The target was a protein from Paenibacillus annotated as alkyl hydroperoxide reductase/thiol specific antioxidant/Mal allergen, possibly a single domain of it, with the sequence: MSTDDRMDRRRVAYFWASWCNPCVNELPLLNEAYKLSDVEMLAINVGENKETAQKFVDRYELEFPIVLDSDLNIKQNYQVVGMPLTVLIDEDGTMVERHEGELTEMEDILNFMARIKRDEKKLLRFQIK

The starting binder was a nanobody (VHH), numbered here sequentially rather than by an antibody scheme: EVQLVESGGGLVQAGDSLRLSCTASGRISSTDSMAWFRQAPGKEREFVSVILSILNSTDYADSVRGRFSISADSAKNTVYLQMNSLKPEDTAVYYCAVGSRLYYRLRGVNEDDYHWGQGTQVTVSS

In silico complex, binder last:
């Protein structure tokens, strides 16, 4: 379903490294969730080179974009301390929600991604009051 | 398929300013980065500046930091390079690039990971 109606969707930024076993364990589940959902994604590899990240792209046939944060600037801007870290960002790049630690089940990943639509509706309802 | 059209190059004197533009035909994903590189005669192509708008991330080569400024207008699929206080050493062909599956390493980005424009000539006379 390749369309241009993705302009208003929030985005997922996922911080990971090859030495982070929970991060690596989550990659194939995250990839399947990405294929099932209508979100944009940046998988940010923290502090590693292209060859290291490419191994995992090839192994899991990752379809989401990979960004190399070799200089750690993105890590610093988002104040990443522990990994894995999953963040929801708006179109301006503002963090609107974060989840620290591994999401170990497909349902947990999908619920996190879907939570924004539900949380937006809840937030709108509360704000009207 | 994305096509990139650079404009704004020219012949100027040292100390002058120029503004380069690069417009992508087709849609640019919010997760793409856009960059400027340059190549002087007999030299390797070198990184100048990059912007990844959604992460509020810009960077510059040390040789241009403080003199050049990169910005983007996402509604127009356009990136700009404002070049101030130009020096003869800035003489080069300037190339725009865009990537959707880039390894984000500003100083070590592989040229094969970008789609490239045709370039625009900047010549700074002393």
């Amino acid at each position: 379903m390749s369309t241009d109606d993705r302009m208003d969707r929030r985005r997922v930024a996922y911080f990971w490294a090859s030495w982070c076993n929970p991060c690596v364990n989550e990659l194939p589940l995250l990839n399947e969730a990405y294929k099932l959902s209508d979100v944009e994604m940046l998988a940010i590899n923290v502090g590693e080179n292209k060859e290291t990240a490419q191994k995992f792209v090839d192994r899991y046939e990752l379809e989401f974009p990979i960004v190399l944060d070799s200089d750690l600037n993105i890590k610093q801007n988002y104040q990443v301390v522990g990994m894995p870290l999953t963040v929801l960002i708006d179109e301006d790049g503002t963090m609107v929600e974060r989840h620290e630690g591994e999401l170990t089940e497909m349902e947990d990943i999908l619920n996190f991604m879907a939570r924004i639509k539900r949380d937006e509706k809840k937030l709108l309802r509360f704000q009207i009051k | 398929e994305v096509q990139l059209v650079e404009s704004g190059g020219g012949l100027v004197q040292a100390g002058d300013s120029l503004r380069l533009s690069c417009t992508a035909s087709g849609r640019i994903s919010s997760t793409d980065s856009m960059a400027w590189f340059r190549q002087a005669p007999g030299k390797e192509r070198e990184f100048v500046s990059v912007i990844l708008s959604i992460l509020n991330s810009t960077d510059y080569a040390d040789s241009v930091r403080g003199r050049f400024s990169i910005s983007a207008d996402s509604a127009k699929n356009t990136v700009y390079l404002q070049m101030n206080s130009l020096k003869p050493e800035d003489t080069a062909v300037y190339y725009c690039a865009v990537g959707s599956r880039l390894y984000y390493r500003l100083r070590g980005v592989n040229e094969d990971d970008y789609h490239w424009g045709q370039g625009t000539q900047v010549t700074v006379s002393s």

The site combined hydrophobic strand residues of the target (Leu42, Ile44, Ile66, Val67, Leu68) with helical positions such as Ile74 and Tyr78, and included the charged Arg11 and Glu40. The binder initially met it with all three complementarity-determining regions (CDRs), including Ser30 and Thr31 in CDR1, Ile54 and Leu55 in CDR2, and Tyr103 and Tyr104 in CDR3. All structures and binding effects described here were computed and would need confirming by experiment. Each mutant was made from, and compared with, the best design at that point, termed the baseline.

The interaction made by the L55T mutant was predicted to lose much of the baseline's strength. Leu55 of CDR2 had rested against the target's Leu42, Ile44, Ile74 and Tyr78, whereas the mutant could not be placed reliably. Threonine, shorter and partly polar, probably could not fill this hydrophobic patch.

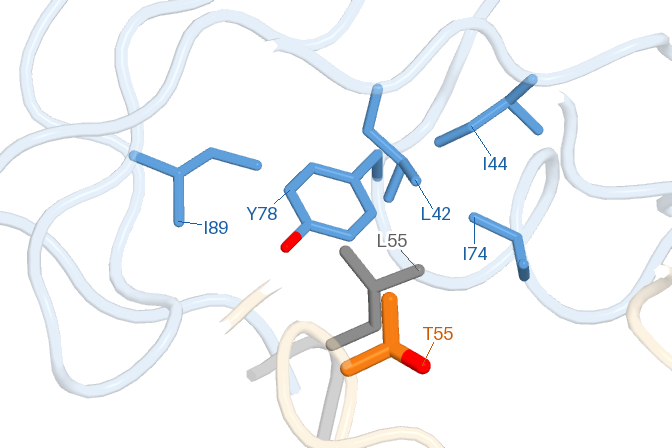
L55T beside target Leu42, Ile44, Ile74, Tyr78 and Ile89, with the old side chain gray, the new one orange and target residues blue. Each close-up shows one of several predicted models, with close polar atoms joined by dashes; the text goes by what most predictions agree on, which may be fewer bonds.

Set against the baseline, the CDR3 pair S100Q and Y104K underperformed in predicted binding. Ser100 had only grazed the target's Pro65, while Tyr104 had lain against its Val67. No dependable pose emerged. Exchanging an aromatic ring for a charge beside a hydrophobic strand was a plausible cause, but the two substitutions were not separated.

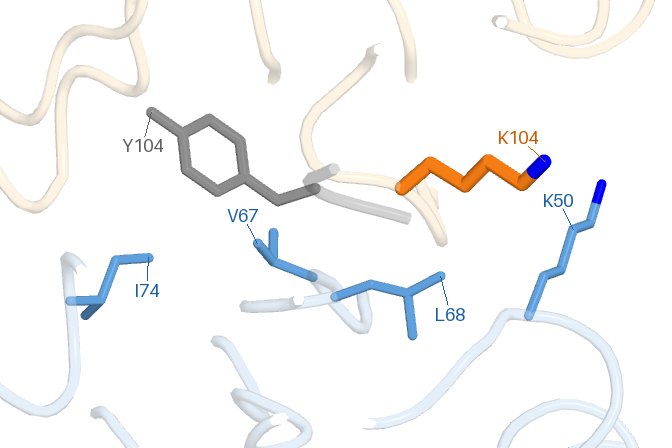
Y104K with target Lys50, Val67, Leu68 and Ile74.

With V109L present, the binder's hold was expected to stay about the same. Neither side chain at this CDR3 position touched the target consistently, although the binder's Ser57 gained contact with target Ile74. The baseline was unchanged.

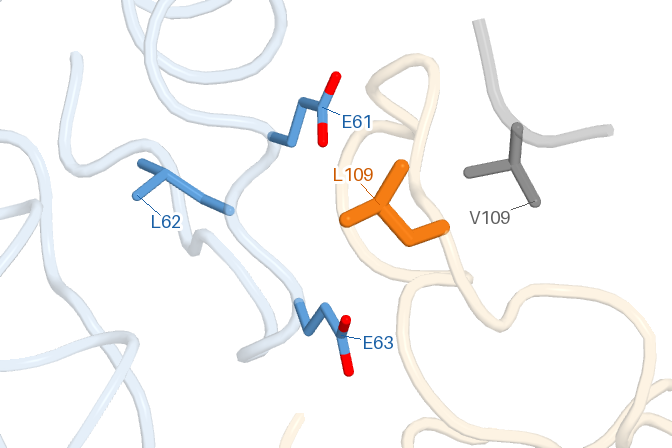
V109L, with the old binder laid onto the new pose, near target Glu61, Leu62 and Glu63.

The S57I mutant was predicted to bind more tightly than the baseline and was carried forward. Ser57 of CDR2 had lacked a lasting contact, but isoleucine reached the target's Ile74, plausibly extending the hydrophobic cluster around the binder's Leu55. The pose also shifted: binder Thr31 met target Met41, binder Ile54 met target Leu42, and Leu55 formed a backbone hydrogen bond to target Tyr78.

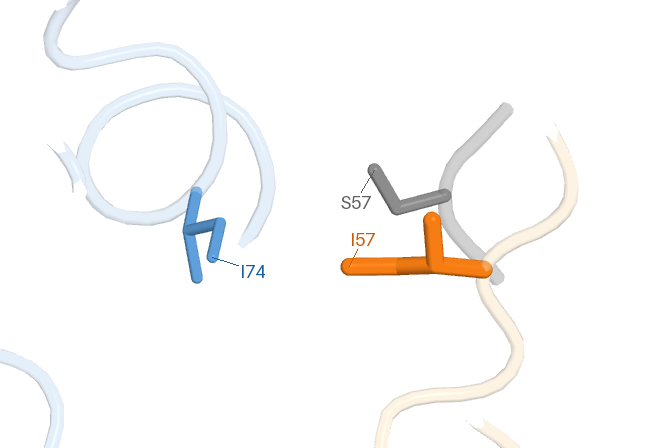
S57I with target Ile74.

The binder bearing Y104V engaged the target far less tightly in the model. Tyr104, which in this baseline leaned on the target's Lys50 and Leu68, gave way to a valine making only a backbone hydrogen bond with Leu68, and binder Leu106 left target Val67. New contacts from binder Thr31 to target Pro65, and a salt bridge from binder Asp113 to Lys50, apparently could not replace the ring's packing.

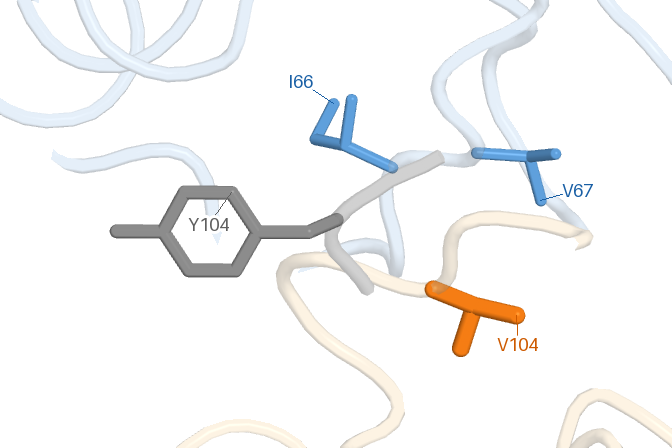
Y104V, with the old binder laid onto the new pose, beside target Ile66 and Val67.

When L55V was assessed, predicted binding fell far below the baseline. Leucine's hydrophobic packing and backbone bond to target Tyr78 gave way to an uncertain pose. Because nonpolar valine fared poorly, as threonine had, the position seemed to need leucine's reach and shape as well as its hydrophobicity.

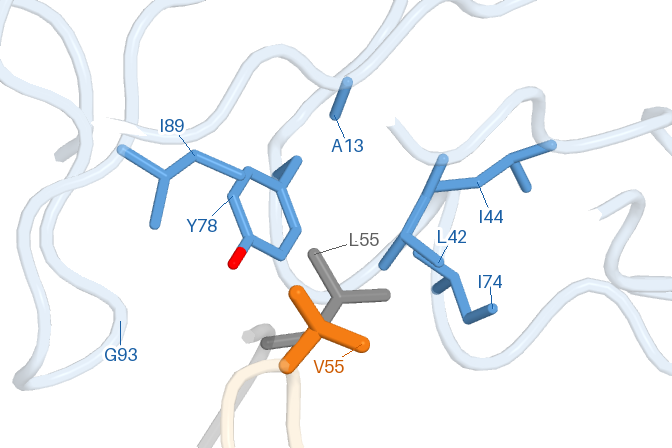
L55V among target residues including Leu42, Ile44, Ile74 and Tyr78.

The modelled interaction gained strength with Y103I, which became the baseline. Tyr103 had contacted the target's Val67 and paired with the backbone of its Ile66. Isoleucine instead nestled among target Lys50, Ala53, Gln54, Val57, Ile66 and Leu68, while binder Ser29 gained a hydrogen bond to target Glu40. A compact aliphatic group apparently fitted between helix and strand better than a long, flat ring.

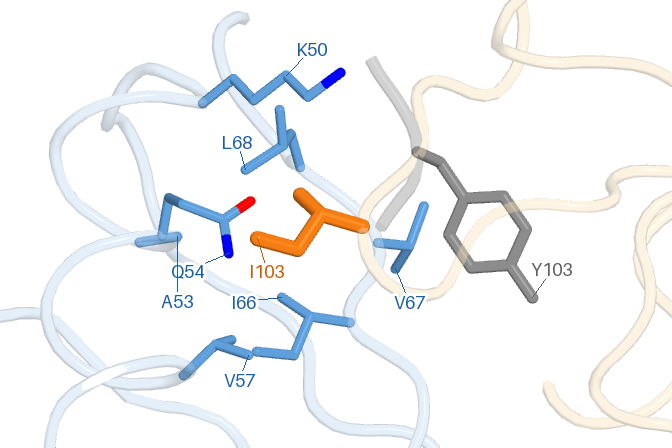
Y103I with target Lys50, Ala53, Gln54, Val57, Ile66, Val67 and Leu68.

Relative to this baseline, R107N ranked lower in predicted binding. Arg107 of CDR3 had no persistent partner, asparagine merely brushed the target's Asp71, and binder Asp113 gained a salt bridge to target Lys50. These contacts did not explain the decline.

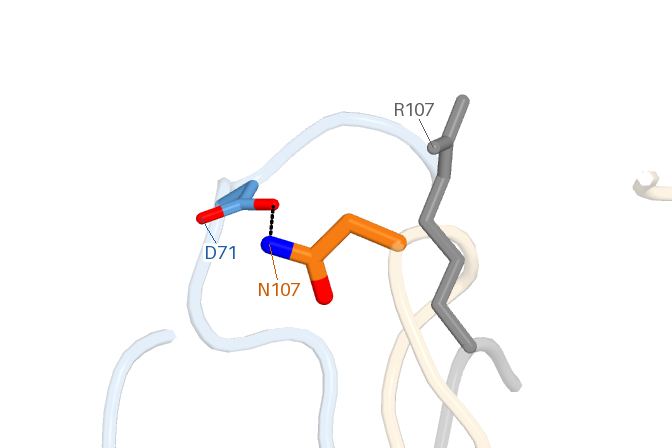
R107N near target Asp71.

With R101W and I103V together, the binder's hold was expected to loosen greatly. Arg101 had by then no stable target contact, whereas Ile103 filled the groove between helix and strand. The mutant had no trustworthy pose. Valine may have underfilled the groove, or bulky tryptophan may have disturbed CDR3; neither was tested alone.

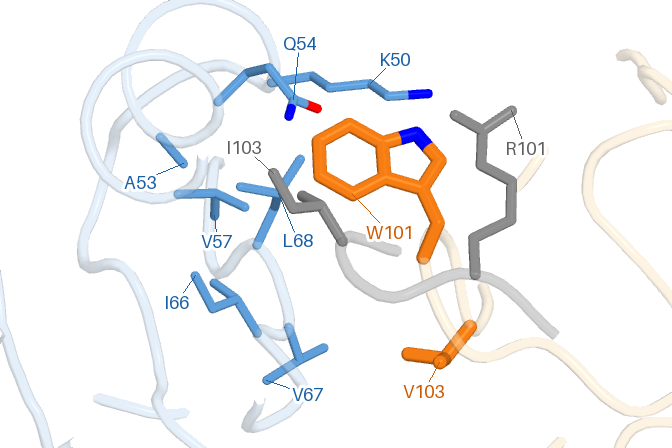
R101W and I103V, laid onto the earlier design's pose, with target residues including Ala53, Val57, Ile66 and Leu68.

The double mutant R107N and G108N was predicted to bind less tightly than the baseline. Asn107 again only skimmed the target's Asp71, and position 108 stayed clear of the target with either residue. The contacts offered no explanation, and the second substitution did not rescue the first.

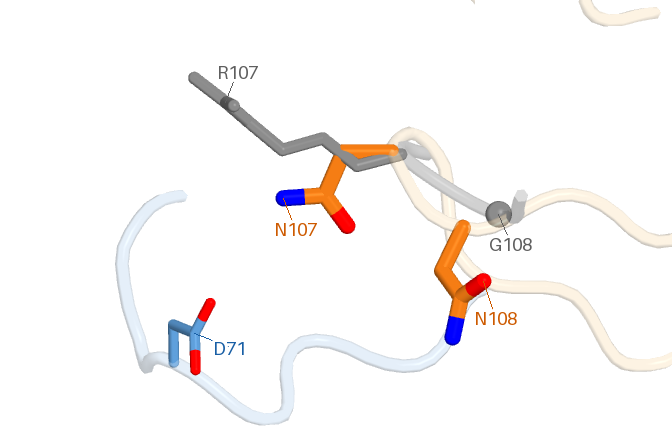
R107N and G108N near target Asp71.

The binder bearing G99N engaged the target more tightly in the model and replaced the baseline. Neither residue at this CDR3 position made steady contact, but binder Arg105 gained a hydrogen bond to target Ser70. The benefit was presumably indirect, perhaps because replacing a flexible glycine restrained the loop.

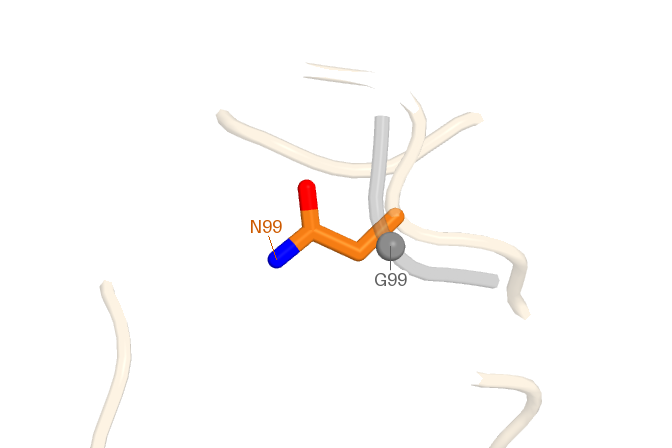
G99N, with no target residue close enough to be drawn.

Assessed on this new background, Y104V underperformed the baseline in predicted binding. Tyr104 now covered the target's Leu42, Ile66 and Val67, with backbone hydrogen bonds to its Ile66 and Leu68. Valine kept both bonds but none of the packing, suggesting that backbone pairing alone was insufficient. Hydrogen bonds from binder Leu55 to target Tyr78 and from binder Arg105 to target Ser70 also disappeared.

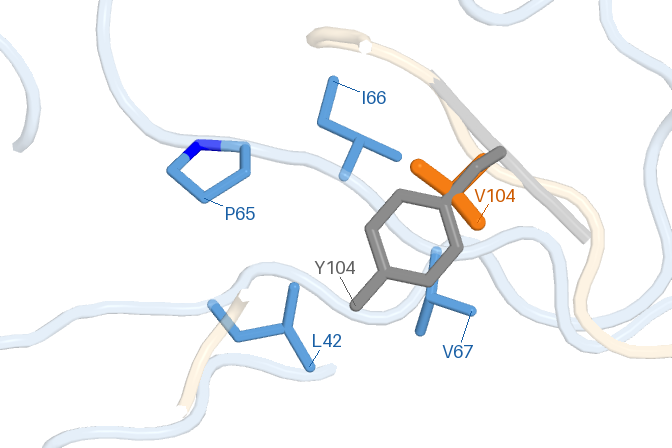
Y104V with target Leu42, Pro65, Ile66 and Val67.

The interaction made by the Y104E mutant was computed to weaken sharply. Of tyrosine's contacts, glutamate retained only the backbone bond to target Leu68, and binder Leu102 came away from target Pro65. A carboxylate, costly to strip of water, was probably ill suited to this nonpolar surface.

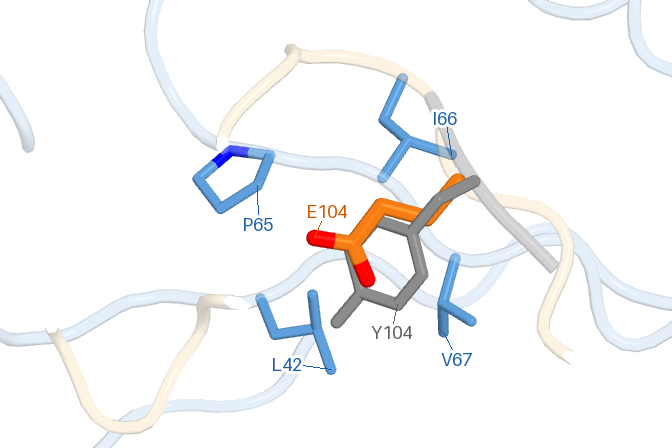
Y104E with target Leu42, Pro65, Ile66 and Val67.

The combination of Y104V and V109L stood far below the baseline in predicted binding. Val104 again preserved the backbone bonds without the ring's packing, and Leu109 found no partner. The binder's Ser30, Thr31 and Arg105 also lost contact with target Arg11, Met41 and Ser70, respectively. The decline exceeded that of Y104V alone, although no direct contact at position 109 explained why.

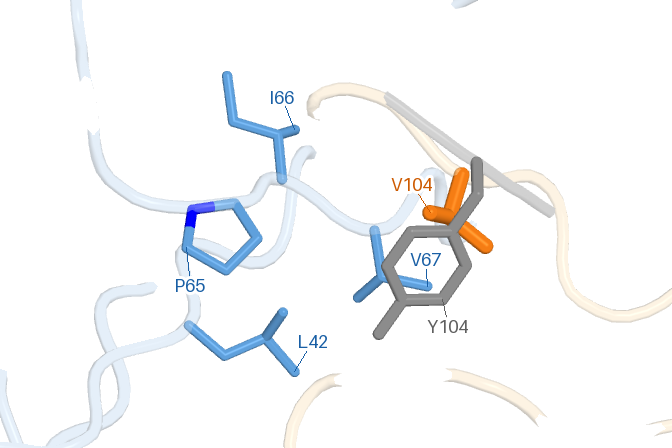
Y104V with target Leu42, Pro65, Ile66 and Val67.

With S100K and V109L present, the binder's hold was expected to tighten, and both were carried forward. Neither position touched the target steadily before or after. Binder Arg101 no longer lay close to the like-charged target Lys50, which may have eased repulsion, but that proximity had also vanished in the weaker Y104V and Y104E mutants. V109L alone had been neutral on an earlier baseline, so neither substitution could be credited separately.

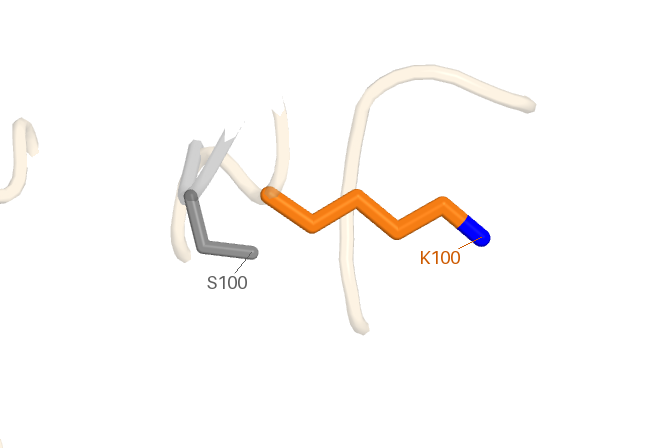
S100K, with no target residue close enough to be drawn.

The L52H mutant was predicted to bind far less tightly than the baseline. Leu52 of CDR2 had sat against the target's Leu42, whereas histidine made only glancing contact with it and with target Val67. Binder Thr31, Ile103 and Tyr104 lost their packing against target Met41, Lys50 and Leu42, respectively. A rigid, polar ring here seemed to unsettle all three loops.

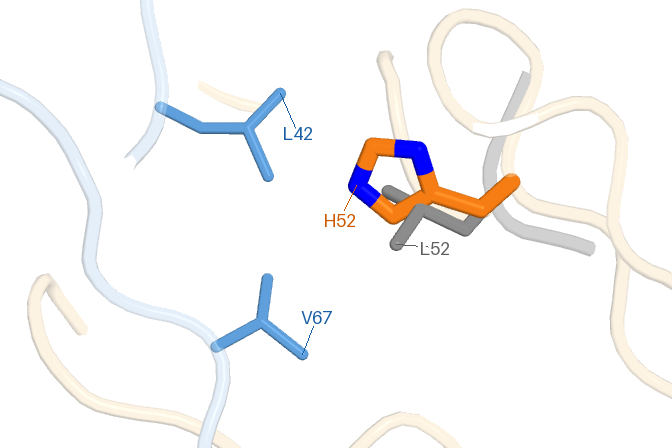
L52H with target Leu42 and Val67.

The binder bearing L52M engaged the target less tightly in the model. Methionine still touched the target's Leu42, so no lost contact accounted for the result. Its flexible, unbranched chain may have fitted less snugly than leucine while being less disruptive than histidine.

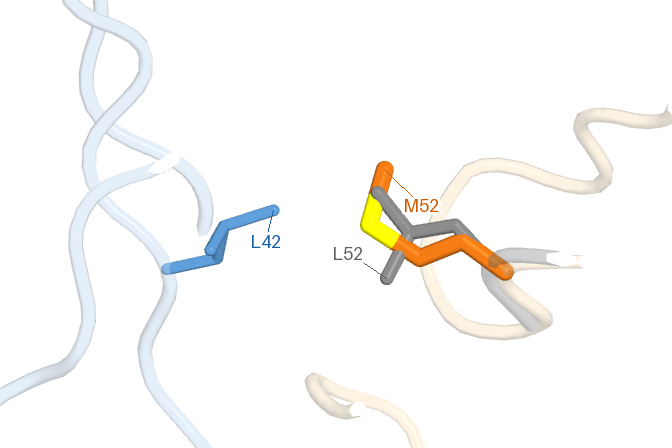
L52M with target Leu42.

On assessment, L102V fell short of the baseline in predicted binding. Leu102 of CDR3 had packed against the target's Val57, Phe64 and Pro65 while pairing with the backbone of its Ile66. Valine kept only the backbone bond, and binder Thr31 lost contact with Pro65. The shorter side chain probably could not reach this patch.

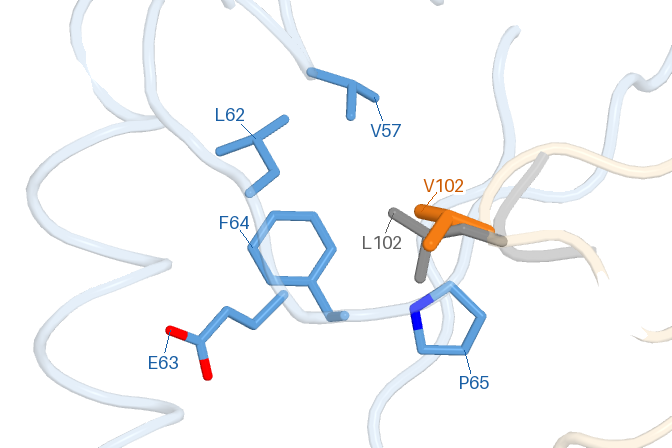
L102V with target Val57, Leu62, Glu63, Phe64 and Pro65.

The best design overall carried S57I, G99N, S100K, Y103I and V109L. It had a confidently modelled interface and was predicted to bind far better than the starting nanobody. Its sequence was: EVQLVESGGGLVQAGDSLRLSCTASGRISSTDSMAWFRQAPGKEREFVSVILSILNITDYADSVRGRFSISADSAKNTVYLQMNSLKPEDTAVYYCAVNKRLIYRLRGLNEDDYHWGQGTQVTVSS

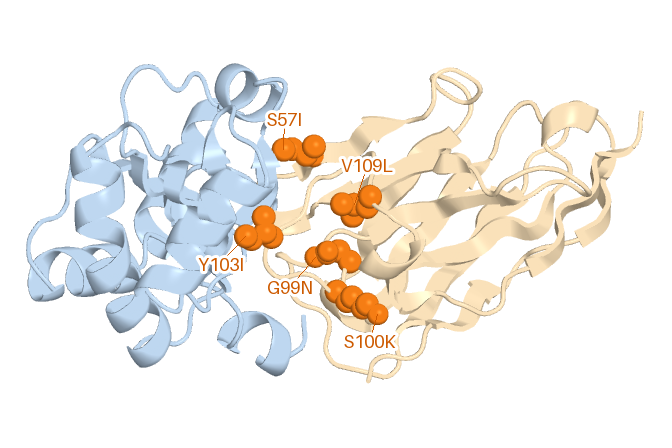
The final complex, with the target pale blue, the binder pale orange and side chains differing from the start as orange spheres.

Taken together, the predictions favored hydrophobic side chains of closely matched size around a backbone pairing between CDR3 and the target's Ile66 and Leu68. In CDR2, they favored Leu52 against target Leu42, Leu55 across target Leu42, Ile44, Ile74 and Tyr78, and Ile57 against Ile74. In CDR3, they favored Leu102 reaching target Val57, Phe64 and Pro65, Ile103 between helix and strand, and the ring of Tyr104 over target Leu42, Ile66 and Val67. The binder's Ser29 and Ser30 added hydrogen bonds to target Glu40, though neither was varied. Away from direct contact, Asn99 and the pair Lys100 and Leu109 were preferred, as was retaining Arg107, for reasons that remained uncertain. The predictions disfavored shortening binder residues 55, 102 or 104, introducing polarity or charge at 52, 55 or 104, and even exchanging Leu52 for the similarly sized methionine.